# A Helical Minibinder on an Anaerostipes Hydrolase

Our starting design was a 63-residue minibinder that laid two helices against an alpha/beta hydrolase from Anaerostipes. Every structure and outcome here was computed, with no affinity measured.

Target: MKEKAMALILPGLGYHSDKPLLYYAKKRFQKRGYKIREIVYRNLPEWSEDNLDILADIVTDQAEEQLRQIDAESYEDIVFISKSIGSVAACRMIEEWNKKWEHICFTPVNLTVPLLQPENTMVFSGTADPLINTAELKKVCKHREIPLYLIEDGNHSLETGDVLQDLRQLRRIMGIL

Starting binder: MDRREKRRAKYLEKAIDKILKGLESGKISKETAISLFDYFKKKFADNPEKLKELEERKLEIKK

The predicted pose of the binder on its target:
């Protein structure tokens, strides 16, 4: 069997795979010969921060169904590239399949933090992101020896509102991948 | 029960419990709970017993 690689994209709910972080991450891995596969959420109920736990279960269920239709065992290298609530699904799926798949985690939510696995995980988070407790994220990543890259004043899109600064940060992020 | 059916049954039971607890605590509005029940009703359309349970819970929410 020849070496095959896949990048599985698990987007956020309002952060689609065409948004900058996911768009350029896809391009980086495509250039390396990875086959790109994207999780698509369908018929999602209305959501709010108050029902995020239930929504994470729904997102995870849909993502798992789609992965089961992919012959994941045919790939020698697999990377999950996740955004926001998609990072909860990514962590759960890696654990469920009992695999040491690579995980690039963009803007985890609080539900993600206890699920973050050592080895083959890196995390990007904004210090102005209201959906994450940055102090707790730092403690867990330090304890588990997980590379954590903080974007100062970055929001839940890793943006500050200064376009040139945001582009510079995006370039730096893509250089780490 | 096979592993897939067991997982689906457990998933639905946990989802219903979470919705009801959210409603009781005020974290989930009636409108949100109805939307969630509608999602699960479609998801488990092939299970008549669970559809009946979901409809009964939906009616309780609307009162």
């Amino acid at each position: 069997m020849k070496e095959k690689a896949m990048a599985l994209i698990l987007p956020g709910l309002g952060y689609h795979s065409d948004k900058p972080l996911l768009y350029y991450a896809k391009k980086r891995f495509q250039k390396r010969g990875y086959k790109i596969r994207e999780i698509v959420y369908r018929n999602l109920p209305e959501w709010s921060e108050d029902n995020l736990d239930i929504l994470a279960d729904i997102v995870t269920d849909q993502a798992e169904e789609q992965l089961r239709q992919i012959d994941a065992e045919s790939y020698e290298d697999i990377v999950f590239i996740s955004k926001s609530i998609g990072s909860v699904a990514a962590c759960r799926m890696i654990e469920e399949w009992n695999k040491k798949w690579e995980h690039i985690c963009f803007t985890p939510v609080n539900l993600t933090v206890p699920l973050l696995q050592p080895e083959n995980t890196m995390v990007f988070s904004g210090t102005a992101d209201p959906l994450i407790n940055t102090a707790e994220l730092k403690k867990v990543c330090k304890h588990r020896e997980i590379p954590l890259y903080l974007i100062e004043d970055g929001n839940h899109s890793l943006e500050t509102g200064d376009v040139l600064q945001d582009l510079r940060q995006l370039r730096r992020i893509m250089g780490i991948l | 029960m096979d592993r897939r059916e067991k997982r689906r049954a457990k998933y639905l039971e946990k989802a219903i419990d979470k919705i009801l607890k959210g409603l009781e605590s005020g974290k989930i509005s009636k409108e949100t709970a109805i939307s969630l029940f509608d999602y699960f009703k479609k998801k488990f359309a092939d299970n008549p017993e669970k559809l009946k349970e979901l409809e009964e819970r939906k009616l309780e929410i609307k009162k």

On the binder's first helix, Tyr11 rested on target Asp57 and Asp61, while Lys18 formed salt bridges with target Asp53 and Asp57. On the second, Leu36, Tyr39 and Phe40 covered a nonpolar patch formed by target Pro45, Ile54 and Ile58, and Lys43 paired with target Asp61 and Glu65.

All mutations were in the binder. Each mutant was built on and compared with the best design so far, the baseline.

## The aromatic contacts and their neighbors

We began with tyrosine 11 to phenylalanine and tyrosine 39 to phenylalanine. Tyr11 lay on the target's aspartates, while Tyr39 touched target Asn43, Pro45 and Ile58 and hydrogen-bonded to Gln62. Per the model, the pair probably left affinity about the same, and the baseline stayed. Both rings kept their packing, with Phe11 adding target Ile58 and Phe39 adding Leu44. The Gln62 bond and binder Lys43's salt bridges disappeared, so either these were dispensable or new contacts made up for them.

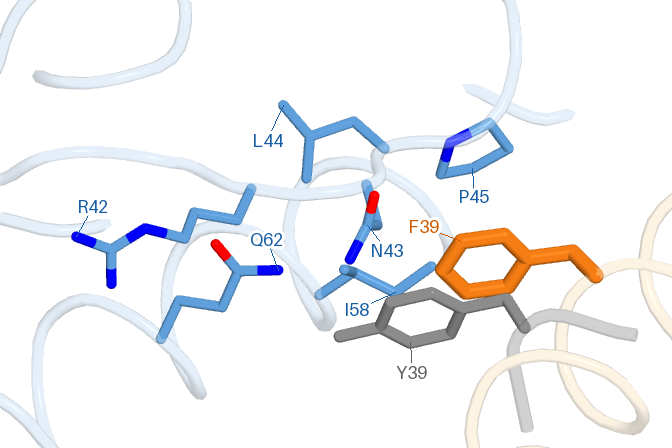
Tyrosine 39 to phenylalanine near target Pro45, Ile58 and Gln62, with the old side chain gray, the new one orange and target residues blue. Dashes in these pictures mark polar contacts in a single prediction; the text counts only contacts that most of the models share.

Next came isoleucine 28 to leucine and lysine 43 to tyrosine. Ile28, in a loop, grazed target Asn51 and Ile54, and Lys43 bridged to target Asp61 and Glu65. The bottom line was poorer predicted binding, and we kept the baseline. Leu28 settled against Asn51, and Tyr43 hydrogen-bonded to Asp61, but binder Tyr39 lost touch with target Asn43. The added ring may have disturbed its neighbor, though either mutation could have been responsible.

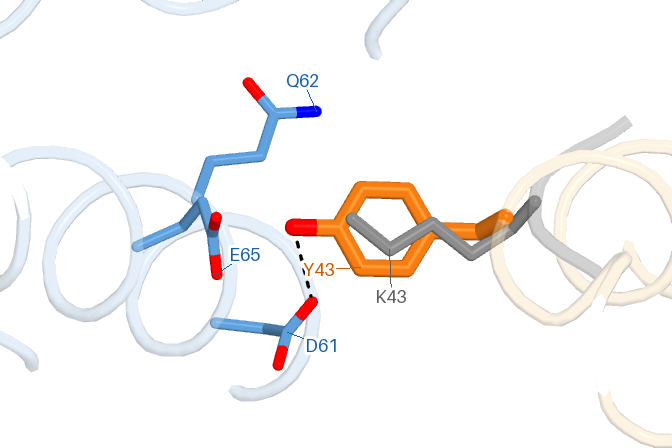
Lysine 43 to tyrosine beside target Asp61, Gln62 and Glu65.

We then evaluated isoleucine 28 to asparagine with tyrosine 39 to isoleucine, changing a light contact with target Asn51 and Ile54 and the ring over Pro45 and Ile58. This binder was predicted to bind far more weakly than the baseline. It had no reliable pose to inspect, but a short, branched side chain plausibly could not cover the same surface as a ring.

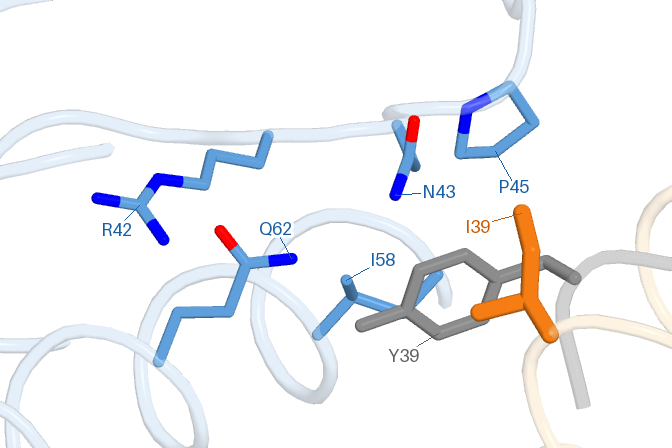
Tyrosine 39 to isoleucine near target Asn43, Pro45, Ile58 and Gln62.

## Around the target's Pro45 and Ile54

Another mutant combined tyrosine 11 to phenylalanine, over target Asp57 and Asp61, with leucine 36 to tryptophan, against target Pro45 and Ile54. Following these mutations, the modelled complex showed severely impaired binding. Phe11 kept its partners, while Trp36 also reached target Asn51 and Leu55 and hydrogen-bonded to the backbone of Glu46. Those added contacts did not explain the loss. Since Phe11 had been tolerated earlier, suspicion fell on tryptophan's bulk.

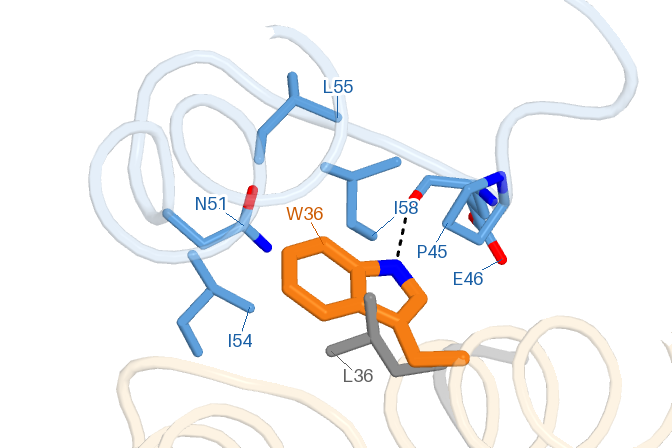
Leucine 36 to tryptophan among target Pro45, Glu46, Asn51, Ile54 and Leu55.

We also paired lysine 27 to histidine with leucine 36 to valine. Lys27 only brushed target Asp50, whereas Leu36 sat against Pro45 and Ile54. The variant was expected to bind the target much worse, and the model could not place it with confidence. Valine, one carbon smaller, may have left a gap, although histidine also removed most of a positive charge near an aspartate.

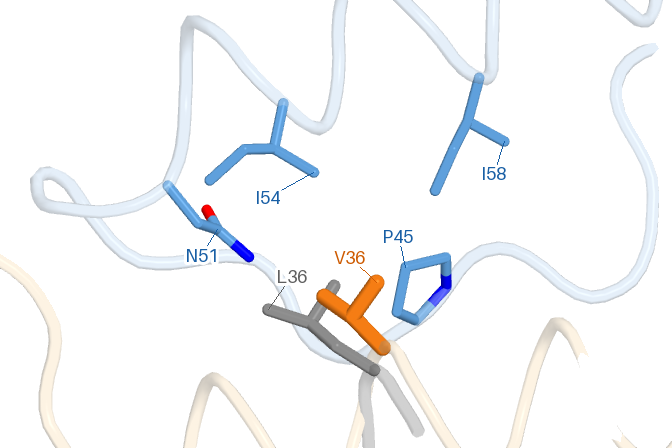
Leucine 36 to valine near target Pro45 and Ile54.

Then came isoleucine 28 to tyrosine, at the fringe near target Asn51 and Ile54, and tyrosine 39 to methionine, over target Pro45 and Ile58. Once these were introduced, the design became a far weaker binder in the prediction, with no dependable pose. Methionine is greasy but lacks a flat face, which again suggested a need for a ring at 39. However, position 28 had changed both times that ring was removed.

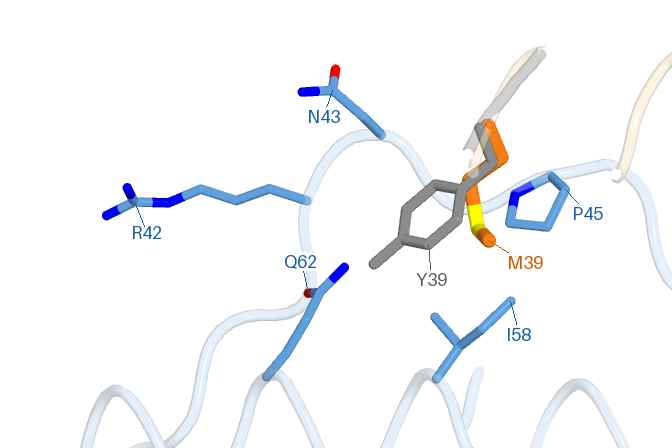
Tyrosine 39 to methionine, laid onto the baseline's pose, near target Pro45, Ile58 and Gln62.

Serine 35 to glutamate accompanied leucine 36 to asparagine. Ser35 skimmed target Pro45, and Leu36 lay on both Pro45 and Ile54. Per the model, the pair probably lowered affinity sharply. No convincing pose emerged. Asparagine would put a polar amide on a nonpolar surface, and glutamate would bring negative charge near target Glu46, so either could have hurt.

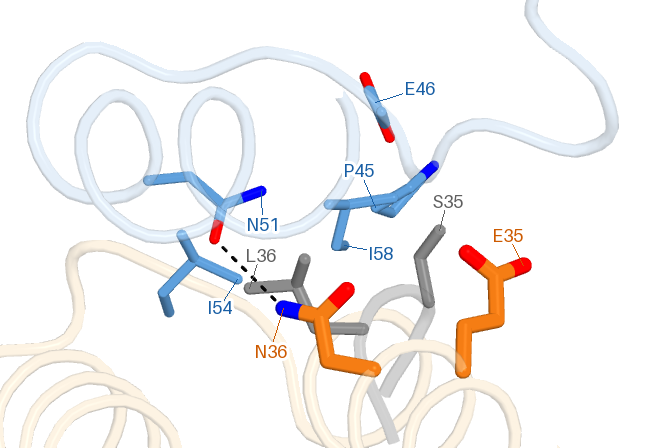
Leucine 36 to asparagine and serine 35 to glutamate near target Pro45, Glu46 and Ile54.

We moved on to phenylalanine 40 to tyrosine and alanine 45 to lysine. Phe40 rested on target Ile58, while binder Ala45, in a loop, had no consistent partner. The computed bottom line was improved binding, and this mutant became the baseline. Tyr40 stayed on Ile58, and Lys45 found no lasting contact. Elsewhere, binder Ser29 hydrogen-bonded to target Glu49 and binder Thr32 met target Trp47. The benefit may have been indirect, and neither mutation could be credited alone.

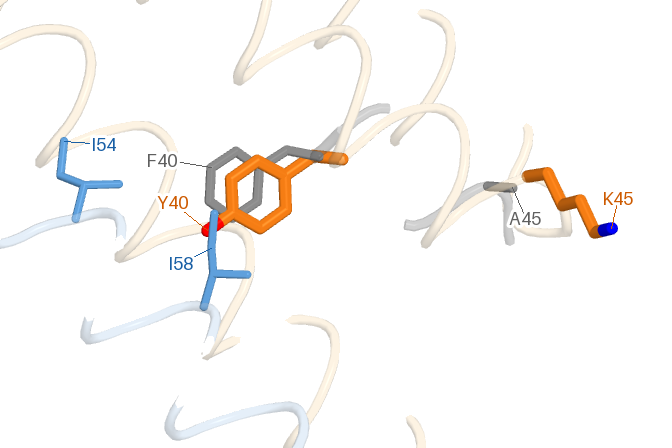
Phenylalanine 40 to tyrosine and alanine 45 to lysine, with target Ile54 and Ile58.

## Along the target's acidic helix

With Tyr40 and Lys45 carried forward, we evaluated arginine 8 to lysine and isoleucine 19 to histidine. Arg8 formed a salt bridge with target Glu65, and Ile19 lightly touched target Ile54. This binder was predicted to bind much more weakly than the baseline, and its placement was uncertain. Lysine preserved the charge, so the polar histidine beside Ile54 seemed the likelier problem, though it was never tested alone.

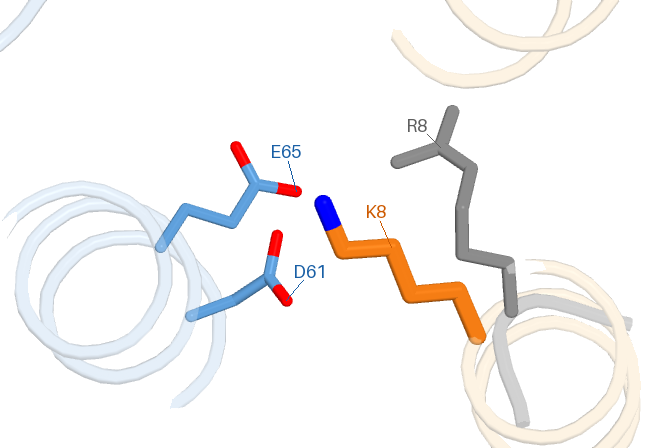
Arginine 8 to lysine, overlaid on the baseline's pose, near target Asp61 and Glu65.

A triple mutant carried lysine 18 to aspartate, isoleucine 28 to leucine and lysine 43 to tyrosine. Lys18 paired with target Asp53 and Asp57, Ile28 grazed Glu49 and Ile54, and Lys43 paired with Asp61 and Glu65. Following these mutations, the complex showed greatly impaired binding in the model and lacked a trustworthy pose. The latter two had already fared poorly together, and an aspartate facing the target's aspartates probably added repulsion.

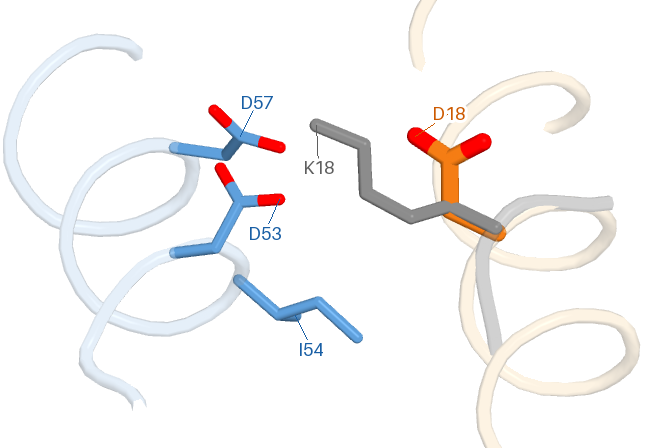
Lysine 18 to aspartate, laid onto the baseline's pose, facing target Asp53, Ile54 and Asp57.

Next were arginine 7 to glutamate and lysine 43 to valine. Arg7 had no stable contact in this baseline, while Lys43 still bridged to target Asp61 and Glu65. The variant was predicted to bind the target better and became the baseline. Glu7 had no steady partner, and Val43 only grazed Asp61. Binder Arg4 now paired with Glu65 and binder Arg8 with Asp61, while the contacts with target Glu49 and Trp47 disappeared. Perhaps the first helix served these acids better than Lys43 had.

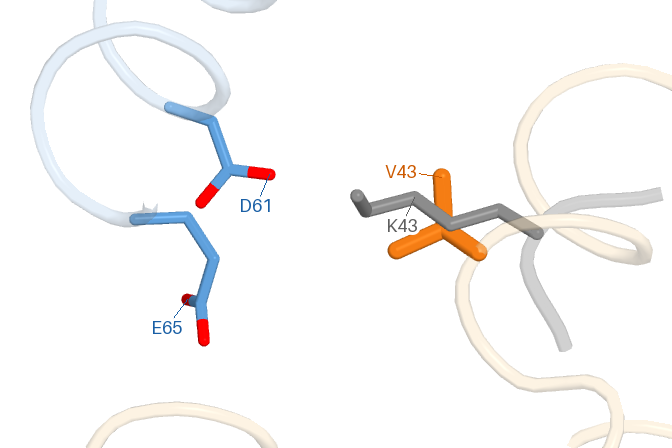
Lysine 43 to valine beside target Asp61 and Glu65.

From there we tried tyrosine 11 to phenylalanine and valine 43 to lysine, at two residues touching target Asp61, the valine only lightly. Once both were introduced, the design became a much weaker binder by the model's estimate. Phe11 lay on target Asp57 and Asp61, and Lys43 regained its salt bridges, but binder Arg4 lost target Glu65. Lysine may have competed with that arginine, although the missing tyrosine hydroxyl could also have mattered in this background.

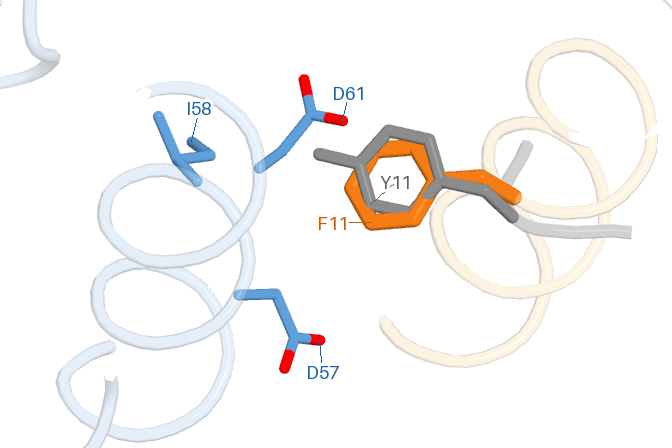
Tyrosine 11 to phenylalanine over target Asp57, Ile58 and Asp61.

## The ends and flanks of the interface

We combined arginine 4 to serine, threonine 32 to isoleucine and tyrosine 39 to tryptophan. Arg4 paired with target Glu65 and leaned on Arg68, Thr32 brushed Asn51, and Tyr39 covered Pro45 and Ile58. Per the model, these probably cut affinity steeply, and no pose was well supported. Serine could not replace the salt bridge, and tryptophan may have been too large at 39, but the effects could not be separated.

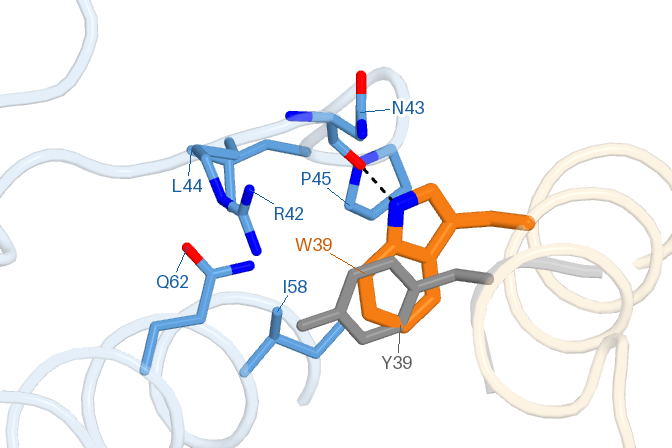
Tyrosine 39 to tryptophan near target Asn43, Pro45, Ile58 and Gln62.

Arginine 4 to tyrosine came with arginine 8 to glutamine, at the residues paired with target Glu65 and Asp61, respectively. The bottom line was far poorer predicted binding. Tyr4 lay against Glu65 and hydrogen-bonded to it, while Gln8 hardly reached Asp61. Neutralizing both arginines probably cost more than binder Ser29 and Thr32 recovered through new hydrogen bonds to target Asp50.

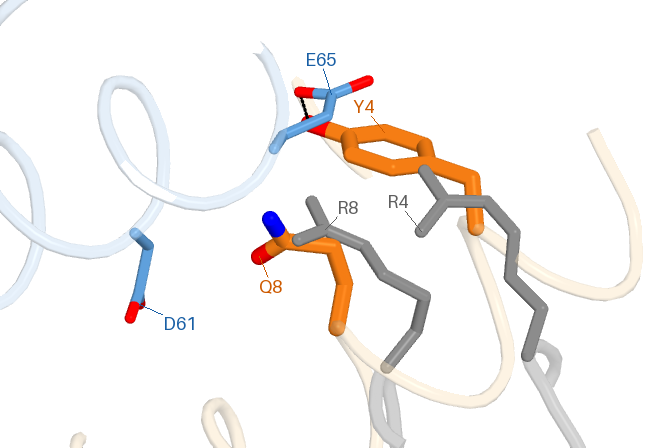
Arginine 4 to tyrosine and arginine 8 to glutamine near target Asp61 and Glu65, with the old binder laid onto the new pose.

We then evaluated arginine 8 to glutamine, lysine 27 to arginine and leucine 36 to isoleucine. Arg8 paired with target Asp61, Lys27 skimmed Asp50, and Leu36 sat on Pro45 and Ile54. This binder was predicted to bind more strongly than the baseline, and replaced it.

The pose shifted. Gln8 hydrogen-bonded to Asp61, Arg27 rested on Asp50, and Ile36 kept leucine's partners with a side chain of the same size. Binder Lys18 lost target Asp57, but binder Arg4 now paired with both Asp61 and Glu65. That suggested glutamine was acceptable at 8 while Arg4 supplied the charge, though no single mutation could claim the gain.

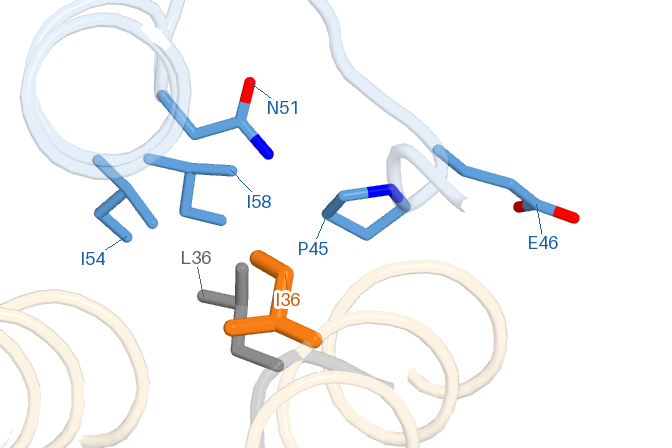
Leucine 36 to isoleucine against target Pro45 and Ile54.

On that baseline we made alanine 15 to glycine, threonine 32 to glutamine and serine 35 to glutamate. Ala15 touched target Ile54, Thr32 grazed Glu46 and Asn51, and Ser35 nestled against Pro45 and Glu46, hydrogen-bonding to the latter's backbone. Following these mutations, predicted binding was badly impaired, with no credible pose. Glycine may have loosened the helix and uncovered Ile54, while glutamate may have crowded and repelled Glu46.

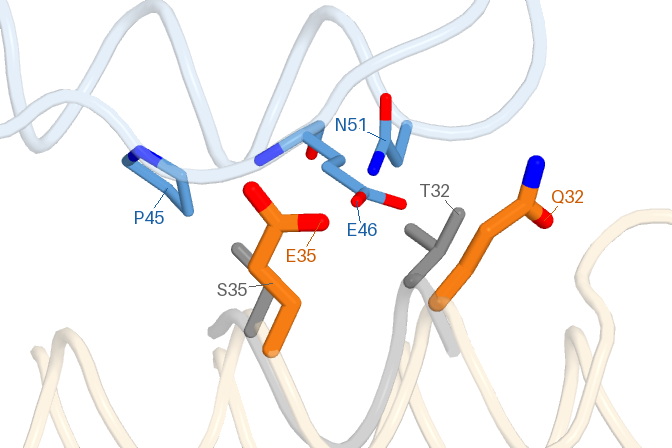
Serine 35 to glutamate and threonine 32 to glutamine, overlaid on the baseline's pose, near target Pro45, Glu46 and Asn51.

We also tried lysine 18 to leucine with glutamate 31 to glutamine. Lys18 paired with target Asp53, lay on Ile54 and hydrogen-bonded to the backbone of Asp50, whereas Glu31 had no regular partner. The variant was expected to bind the target far worse. It adopted a different pose, with Leu18 against target Asp57, Ile58 and Asp61 and Gln31 still unengaged. Lysine's charged tip had probably helped hold the helix in register.

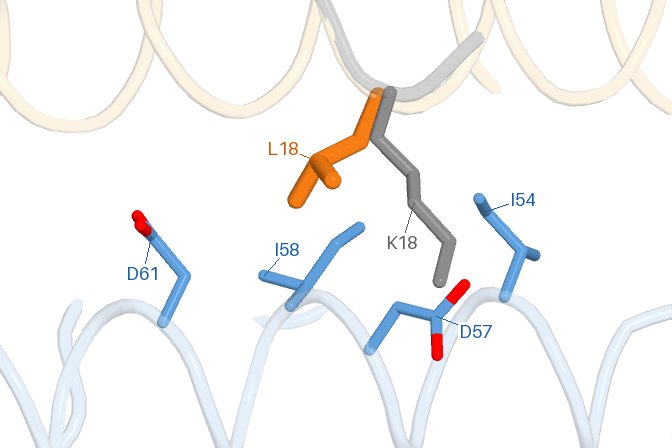
Lysine 18 to leucine near target Ile54, Asp57, Ile58 and Asp61, with the old binder laid onto the new pose.

## What this surface asked of a binder

The best design overall carried Glu7, Gln8, Arg27, Ile36, Tyr40, Val43 and Lys45. It was predicted to bind far better than the start, with a confidently modelled interface.

Final binder: MDRREKEQAKYLEKAIDKILKGLESGRISKETAISIFDYYKKVFKDNPEKLKELEERKLEIKK

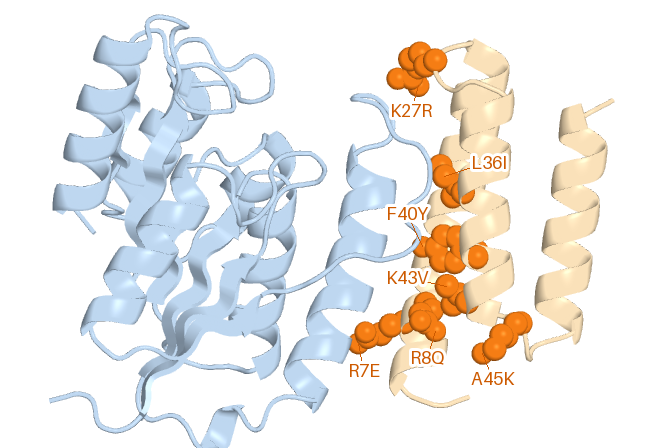
The final complex, with the target pale blue, the binder pale orange and side chains that differ from the start as orange spheres.

Because mutations always came in groups, the lessons for individual positions remained inferences. Over target Pro45, Ile54 and Ile58, the predictions favored a closely fitted core of isoleucine or leucine at binder position 36, tyrosine or phenylalanine at 39, and tyrosine at 40. The best design bordered this core with small Ala15 and Ser35 and nonpolar Ile19.

Along the target's acids, they favored well-placed positive charges, especially binder Arg4 at Asp61 and Glu65 and binder Lys18 at Asp53. Binder Tyr11, Lys14 and Arg27 added contacts around target Asp57 and Asp50. With Arg4 engaged, neutral glutamine at 8 and valine at 43 sufficed.

The predictions argued against smaller, polar or much bulkier residues at 36, losing or enlarging the ring at 39, glutamate at 35, and removing the positive charge at 4 or 18. They favored a snug nonpolar center with a few well-aimed charges around it, and extra contacts alone were no guarantee of improvement.